The target was a bacterial DUF4160 domain-containing protein, with this sequence: MVQISWFYGIKISMFYDEHLPPHFHVEYGEYHAIVDIQKAVIIKGQLPKKQASLVIAWTFLHQDELMDNWHNAYHKKELFKIDPLR

The starting binder was an antibody Fv: VH: EVQLVESGGGLVQPGGSLRLSCAASGFYLGLKNMNWVRQAPGKGLEWVGEIKTFGGDVTTHYAESVKGRFTISRDDSKNSLYLQMNSLKTEDTAVYYCARSRFVVGNYGLVLIGLDPWGQGTTVTVSS VL: DIVMTQTPLSLSVTPGQPASISCKSSQSLVDDDGNTYLNWVLQKPGQSPQRLIYEVSNRASGVPDRFSGSGSGTDFTLKISRVEAEDVGVYYCMQVLGPPTFGQGTKLEIK

Folding the sequences together gives this model.
């Protein structure tokens, strides 16, 4: 598991040996969620409403970078950091 | 390296049809909100319509002047955007641009900050 | 639809001198969250449009700092502090609060 971003207490991570669909993991306090990159929606778990909105907005902004990181993970290449929300 | 290239313009008669293409490179077009904008000869810019994805749902919106006659679609495997133009009128004569919507995150979600990049345009002439 | 009105429609400016373009919208461009959806777009001769200013006053990447935007609500201004030869083209204000609409354009020439 590689942390690829962090903002407002929200941790964004990606695993090397993940299955389809392309996704990433989110941690916020006790909450855990999985986000579908291409649809920009939470597909497992949950987040408080505000944090969910921020993660979804961040996902939409960074979909190209997230997909590139997913392809790197699939091909066992290094993952890069993605800019946090400001 | 982010680039949009339009093609498929030409001369058509009123009532005819034409299909425009917009090929993207340097980004995943199917993940973006995309627009068509046109410019009649010697005139200003006019938005034609958009295609966007939210929550896996694909939606399209059109300017009133083209609604029911124009259809926007895309092919993710070709990273391309399309404009199908039917029942063409002389007032549809223009250079047609494709353009990508740009966003920042504001305090309360996404904020649209305009269109970037724009393609080079393709010319459609509707004339007898 | 939101109507955008630009003045002047044409400017002829001596190099090194300032230029100012006004844009008025038929309704406020401010949303419920306080964001203002006013952009400026430049189309240089023989080129496609390019983004110049977004959200009233923010310069797009690569835009020189001699360009500045200001205004609020329905009244907006683009200023060029010192016009250069490369600034020739047609300037459009554009709103993106609703379905995008553009001003008529202001043609800037060097004389």
């Amino acid at each position: 598991m590689v942390q690829i971003s962090w903002f407002y207490g929200i941790k964004i991570s990606m695993f090397y040996d993940e299955h389809l669909p392309p996704h990433f993991h989110v941690e916020y306090g006790e909450y855990h969620a999985i986000v579908d990159i291409q649809k920009a929606v939470i597909i497992k778990g949950q987040l408080p409403k505000k944090q969910a909105s921020l993660v979804i907005a961040w996902t939409f902004l960074h979909q190209d970078e997230l997909m590139d990181n997913w392809h790197n993970a699939y091909h066992k290449k290094e993952l890069f950091k993605i800019d946090p929300l400001r | 390296e982010v680039q949009l290239v339009e093609s498929g313009g030409g001369l058509v008669q009123p009532g005819g049809s034409l299909r425009l293409s917009c090929a993207a490179s340097g980004f995943y077009l199917g993940l973006k909100n995309m627009n068509w904008v046109r410019q009649a000869p010697g005139k200003g810019l006019e938005w034609v319509g958009e295609i966007k994805t939210f929550g896996g749902d694909v939606t399209t919106h059109y300017a009133e002047s083209v609604k029911g006659r124009f259809t926007i679609s895309r092919d993710d495997s070709k990273n391309s955007l399309y404009l199908q133009m039917n029942s063409l009128k002389t007032e549809d004569t223009a250079v047609y641009y494709c353009a990508r919507s740009r966003f920042v995150v504001g305090n309360y979600g996404l904020v649209l900050i305009g269109l970037d990049p724009w393609g080079q345009g393709t010319t459609v002439t509707v004339s007898s | 639809d939101i109507v955008m009105t630009q003045t002047p429609l044409s400017l002829s400016v001596t190099p090194g001198q300032p230029a100012s373009i006004s844009c008025k919208s038929s309704q406020s461009l401010v949303d419920d969250d306080g964001n203002t959806y006013l952009n400026w777009v430049l189309q240089k001769p023989g080129q496609s449009p390019q983004r110049l200013i977004y959200e009233v006053s923010n310069r797009a990447s690569g835009v020189p700092d001699r360009f500045s935007g200001s205004g609020s609500g329905t009244d907006f201004t683009l200023k060029i502090s010192r016009v250069e030869a490369e600034d020739v083209g047609v300037y459009y204000c554009m709103q993106v609060l609703g379905p995008p609409t553009f001003g008529q354009g202001t043609k800037l020439e060097i004389k």

The site was largely helical. Target Ala57, Phe60 and Leu61 formed a hydrophobic patch with loop residue Leu85, covered by Phe103, Val105 and Leu110 of VH CDR-H3. Beside it, Tyr28, Leu31 and Lys32 of VH CDR-H1 met a more polar area made of target Gln38, Gln63, Met67 and the acidic Asp64 and Asp68. Numbering is sequential along each chain.

None of these antibodies was made or tested, so every structure and binding effect is a prediction.

## Step 1: VH K32E

Reversing this charge had a negative predicted effect. VH Lys32 had formed a salt bridge with target Asp64, and with glutamate there the model found no reliable pose. The replacement probably turned an attraction into a repulsion between two carboxylates. The starting design remained the running best.

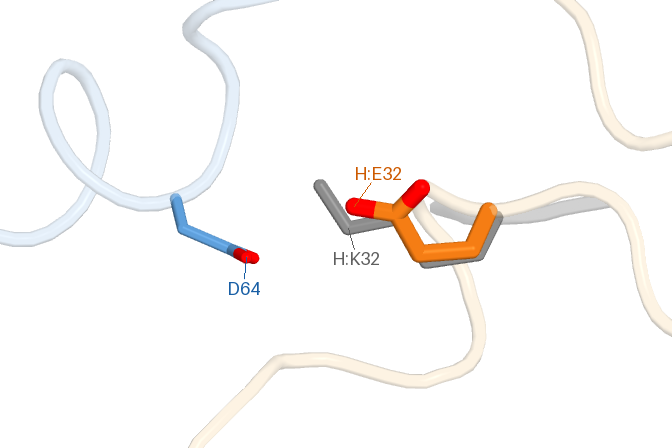
VH K32E laid onto the earlier pose, with the old side chain in gray, the new one in orange and target Asp64 in blue. The close-ups each come from a single predicted structure, whose polar contacts are dashed; the text counts only contacts that most of the models share.

## Step 2: VH Y28A+V105I

By the model, this pair was less likely to bind than the start. VH Tyr28 had rested against target Asp64 and Met67 and hydrogen-bonded to Asp68, while VH Val105 had touched Ala57, Leu61 and Leu85. The variant could not be placed with confidence. Losing the ring, crowding the patch with isoleucine, or both could have been responsible.

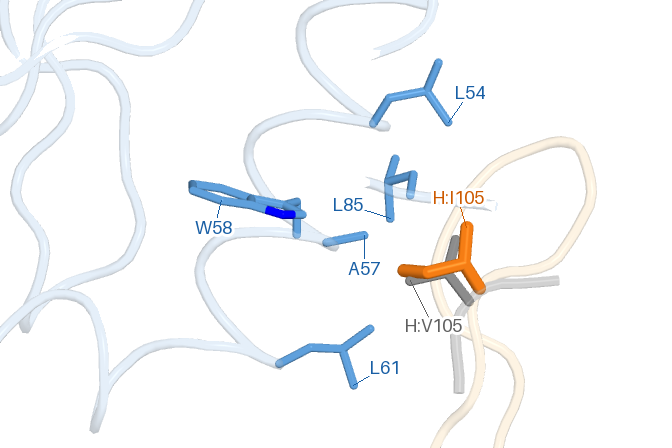
VH V105I with target Leu54, Ala57, Trp58, Leu61 and Leu85.

## Step 3: VH N33I

The predicted effect of isoleucine here was negative. VH Asn33, in CDR-H1, had only grazed target Phe60. A hydrophobic side chain might seem a natural neighbor for that ring, but the resulting pose was uncertain, suggesting that hydrophobicity alone was not enough.

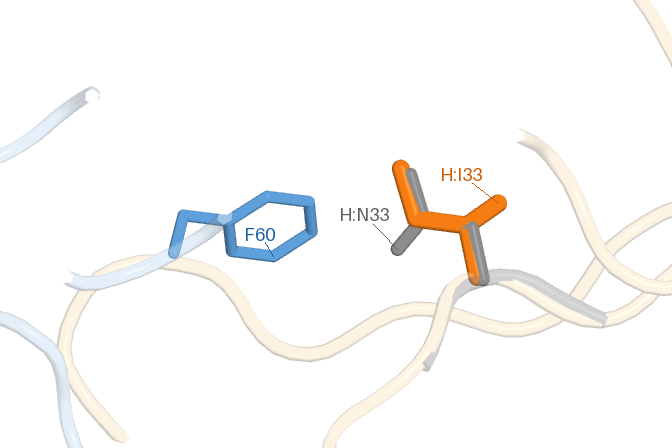
VH N33I beside target Phe60.

## Step 4: VH L31Y+F103M

Together these replacements made binding less likely in the model. VH Leu31 had lain against target Gln38 and Gln63, and VH Phe103 against target Phe60. Tyrosine added bulk and a hydroxyl, while methionine exchanged a flat ring for a flexible chain. No dependable pose emerged, and the two effects could not be separated.

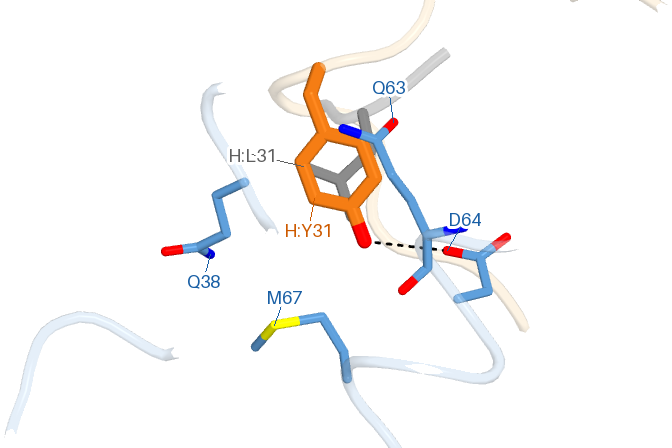
VH L31Y with target Gln38, Gln63, Asp64 and Met67.

## Step 5: VH F27Y+G55Y

Introducing two tyrosines had a negative predicted effect. Both positions had been marginal: VH Phe27 brushed target Asp64, and VH Gly55, in CDR-H2, brushed target Lys39 and Val41. A large ring in place of glycine can strain a loop, but the variant's placement was too uncertain to show a cause.

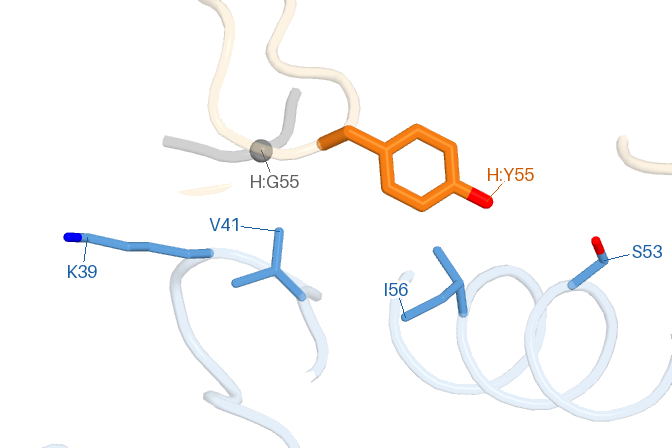
VH G55Y with target Lys39, Val41, Ser53 and Ile56.

## Step 6: VH Y28L+T53W

The model judged this variant less likely to bind. Leucine could not reproduce the side-chain hydrogen bond from VH Tyr28 to target Asp68. Tryptophan put a bulky group into CDR-H2, where VH Thr53 had scarcely reached target Phe60. Either might have hurt, and there was no trustworthy pose to inspect.

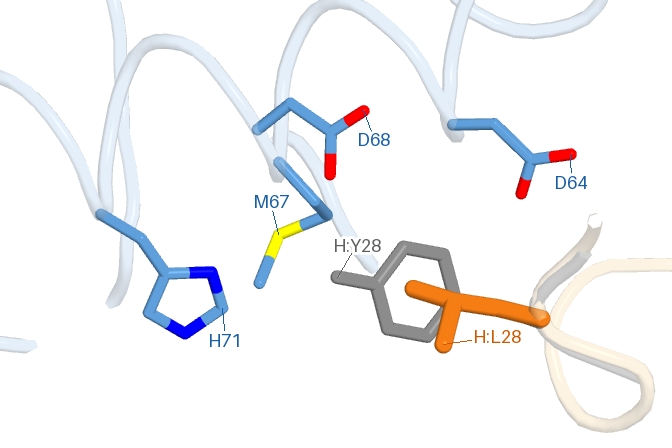
VH Y28L with target Asp64, Met67, Asp68 and His71.

## Step 7: VH F103V

This single replacement was negative in its predicted effect. It removed the ring that had met target Phe60 and left the complex poorly defined. Valine is also hydrophobic, but it is short and branches near the backbone, so it probably lacked the reach and flat surface of phenylalanine.

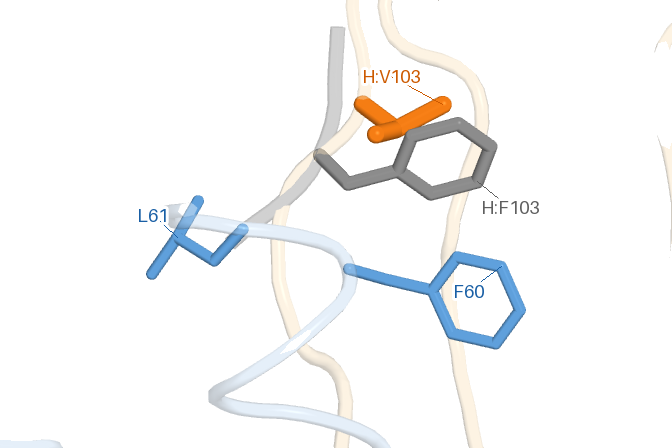
VH F103V beside target Phe60 and Leu61.

## Step 8: VH L31T

With threonine here, the antibody was modelled as less likely to bind, and the start was still the running best. VH Leu31 had packed against target Gln38 and Gln63, whereas the variant had no clear pose. Even polar residues offer surface for packing, and threonine may have been too small to use it.

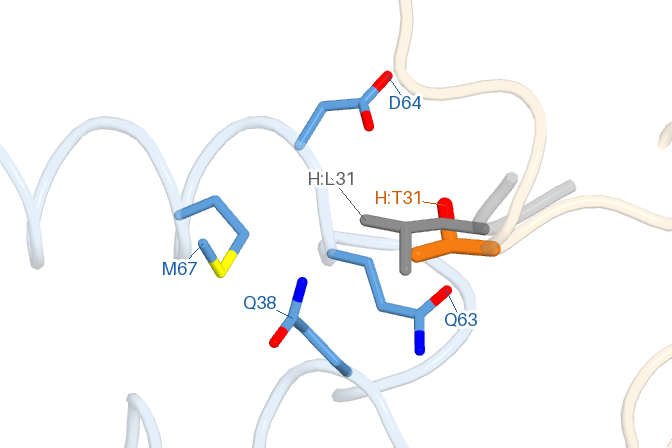
VH L31T with target Gln38, Gln63, Asp64 and Met67.

## Step 9: VH Y28R+L31F

The predicted effect was positive, and this variant became the running best. VH Arg28 kept the backbone hydrogen bond to target Asp64, added a hydrogen bond to that residue's backbone, and formed salt bridges with Asp64 and Asp68. It gave up tyrosine's contact with target Met67, but VH Phe31 now covered Met67 and Asp64 as well as Gln38 and Gln63. The pair seemed to divide the work, with a cation for the acids and a ring for packing, though neither was tried alone.

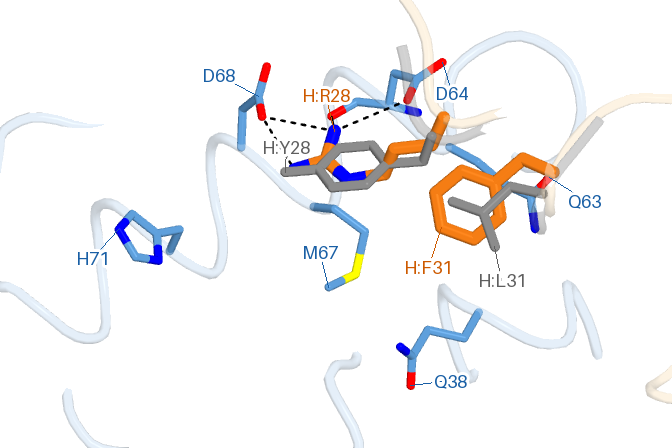
VH Y28R+L31F with target Gln38, Gln63, Asp64, Met67, Asp68 and His71.

## Step 10: VH F103L+L110I

Against the new running best, this pair was far less likely to bind, by the model. VH Phe103 had contacted target Phe60, and VH Leu110 had spanned Ala57, Phe60 and Leu61. Both replacements preserved hydrophobicity, yet no convincing pose remained, which suggested that the patch was sensitive to side-chain shape.

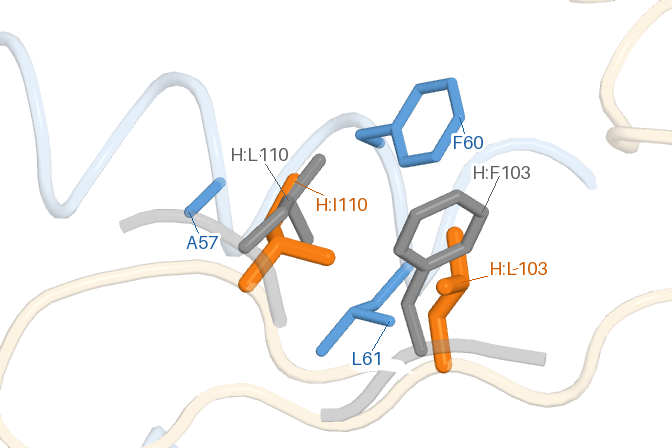
VH F103L+L110I with target Ala57, Phe60 and Leu61.

## Step 11: VH F103A

Cutting this side chain back to a methyl group had a strongly negative predicted effect. The ring that had met target Phe60 was gone, and the model could not settle on a complex. Together with the valine result, this pointed to VH Phe103 as an anchor.

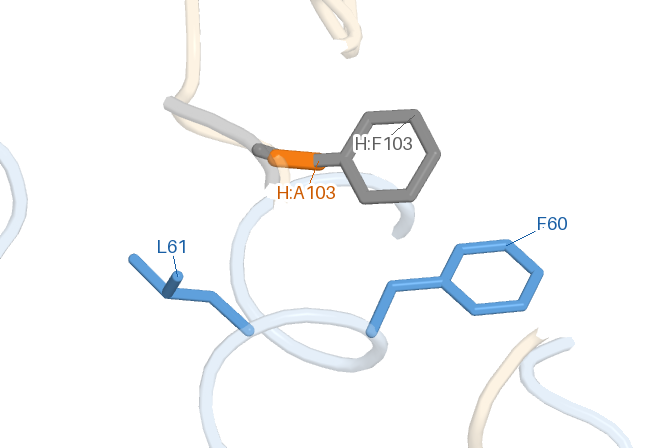
VH F103A beside target Phe60 and Leu61.

## Step 12: VH F31H+G55Q

This combination lowered the modelled likelihood of binding and was dropped. VH His31 touched and hydrogen-bonded to target Gln63 but lost phenylalanine's contacts with Gln38, Asp64 and Met67. VH Gln55 packed against target Val41, without the backbone hydrogen bond to Lys39 that glycine made in the running best. VH Arg28 also lost its salt bridge to target Asp64. The new contacts apparently did not repay these losses.

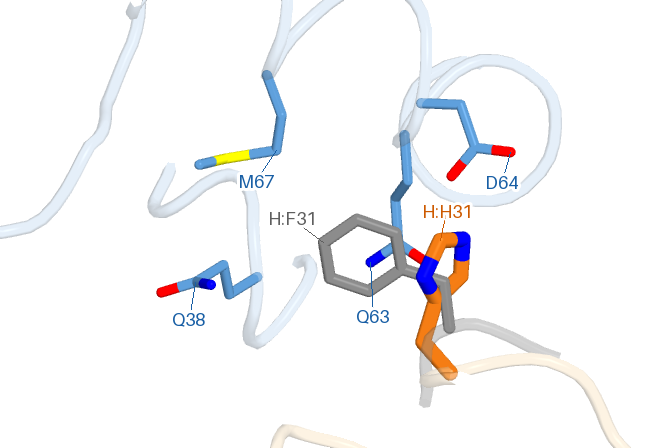
VH F31H with target Gln38, Gln63, Asp64 and Met67.

## Step 13: VH N33F+G55Q

By the model, this variant was more likely to bind, and both replacements were carried forward. VH Phe33 packed against target Phe60, which asparagine had hardly reached, and the unchanged VH Phe54 joined it there. VH Gln55 retained the backbone hydrogen bond with target Lys39, added one to the backbone of Ala40 and leaned on Val41.

Since G55Q had now appeared in both a loss and a gain, its own contribution was unclear. A ring at VH position 33 may have suited target Phe60 better than isoleucine had, although the surrounding design also differed.

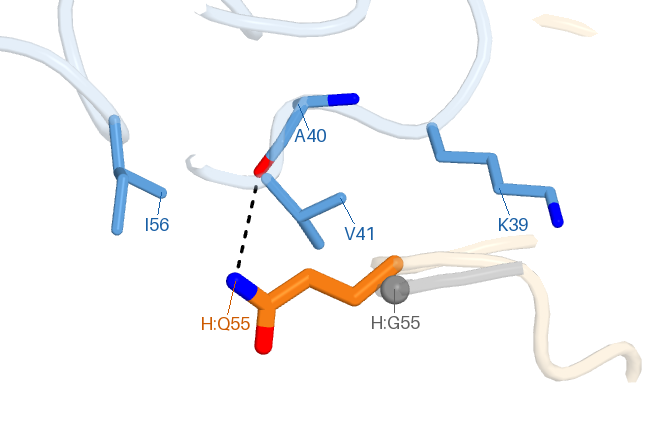
VH G55Q with target Lys39, Ala40, Val41 and Ile56.

## Step 14: VH G109W

Tryptophan had a large positive predicted effect and entered the running best. VH Gly109, in CDR-H3, had made only glancing contact with target Ala57. The new indole lay across Ser53, Ile56 and Ala57 of the target helix. Small residues such as serine and alanine leave room for a broad ring, so the gain plausibly came from burying surface that glycine had left uncovered.

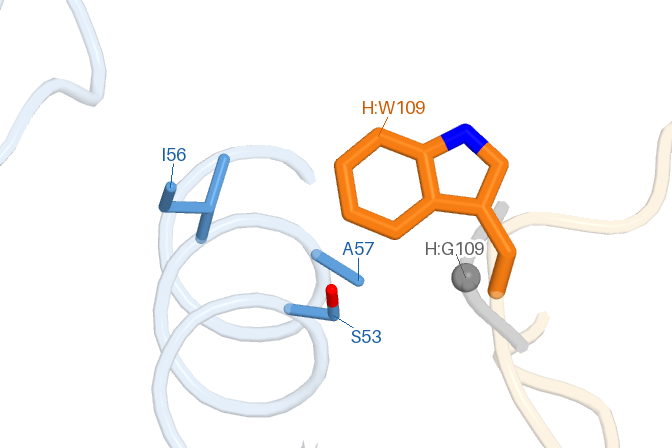
VH G109W with target Ser53, Ile56 and Ala57.

## Step 15: VH G106R

The model rated this variant more likely to bind, making it the running best. Neither glycine nor arginine at this CDR-H3 position held a persistent contact with the target, so the contacts did not explain the gain. A stiffer loop or longer-range electrostatics were possible reasons.

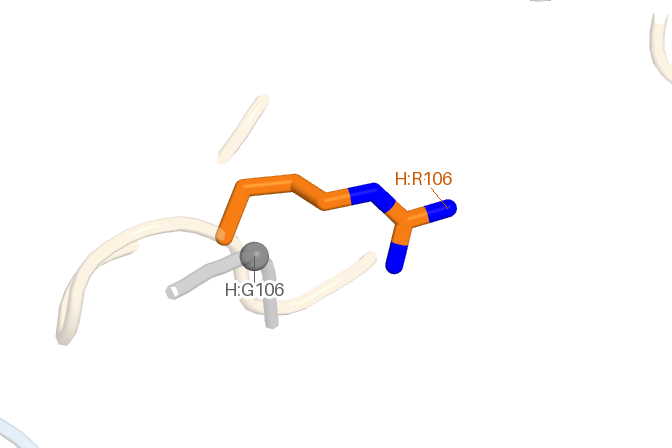
VH G106R, with no target residue close enough to draw.

## Step 16: VH D57E

The predicted effect was about neutral, and the running best kept its aspartate. Neither side chain at this CDR-H2 position engaged the target consistently. Adding one methylene while preserving the charge presumably changed little at the interface.

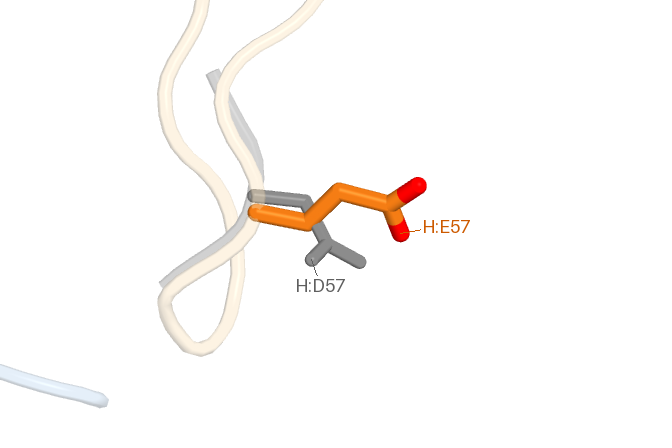
VH D57E, with no target residue near enough to show.

## Step 17: VH R28G+F31T

These replacements left the antibody far less likely to bind, by the model, and were not kept. Glycine removed the side chain that had bridged target Asp64 and Asp68. Threonine removed the ring that had covered Gln38, Gln63, Asp64 and Met67. No reliable pose was found, consistent with CDR-H1 losing charge pairing and packing at once.

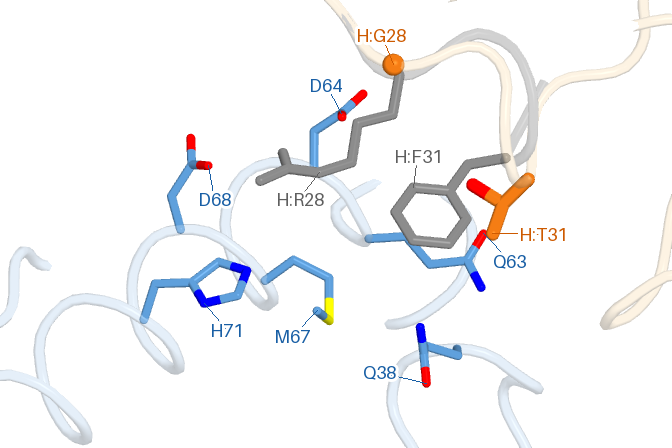
VH R28G+F31T laid onto the earlier pose, with target Gln38, Gln63, Asp64, Met67, Asp68 and His71.

## The resulting design

The overall best was the design from step 15, which had a confidently modelled interface and was predicted to be far more likely to bind than the start. It carried VH Y28R+L31F+N33F+G55Q+G106R+G109W, with VL unchanged.

Its sequence was: VH: EVQLVESGGGLVQPGGSLRLSCAASGFRLGFKFMNWVRQAPGKGLEWVGEIKTFQGDVTTHYAESVKGRFTISRDDSKNSLYLQMNSLKTEDTAVYYCARSRFVVRNYWLVLIGLDPWGQGTTVTVSS VL: DIVMTQTPLSLSVTPGQPASISCKSSQSLVDDDGNTYLNWVLQKPGQSPQRLIYEVSNRASGVPDRFSGSGSGTDFTLKISRVEAEDVGVYYCMQVLGPPTFGQGTKLEIK

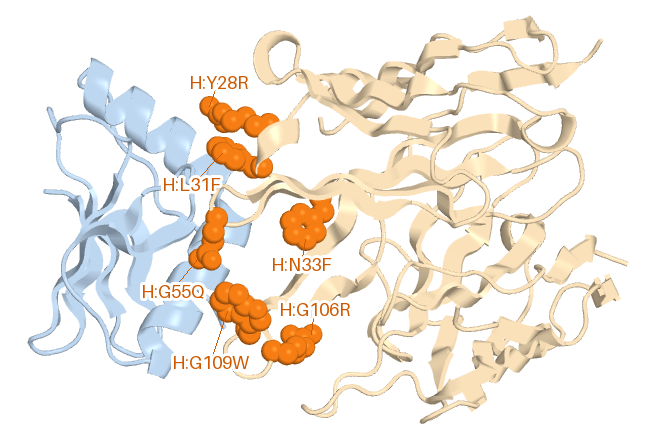
The whole final complex, with the target in pale blue, the binder in pale orange and the side chains that differ from the start as orange spheres.

## What the predictions favored

VH carried the interface. Opposite target Asp64 and Asp68, the predictions favored positive charge, supplied by VH Arg28 and Lys32, with a broad nonpolar ring alongside at VH Phe31. Around target Phe60 they favored an aromatic cluster of VH Phe33, Phe54 and Phe103, supported by VH Leu110. The clearest gain from a single replacement came from the large ring of VH Trp109 over target Ser53, Ile56 and Ala57.

At the edges, VH Gln55 offered a hydrogen bond to the backbone of target Ala40, VH Val105 met target Leu85, and VH Tyr108 lay against target Lys50 and Leu54. VH Arg106 was favored without a steady contact.

The plainest things to avoid, by the model, were an acid at VH 32, threonine at VH 31, isoleucine at VH 33 and a small aliphatic side chain at VH 103. Paired replacements also cautioned, less directly, against glycine, alanine or leucine at VH 28, polar rings at VH 31 and altered branching at VH 110.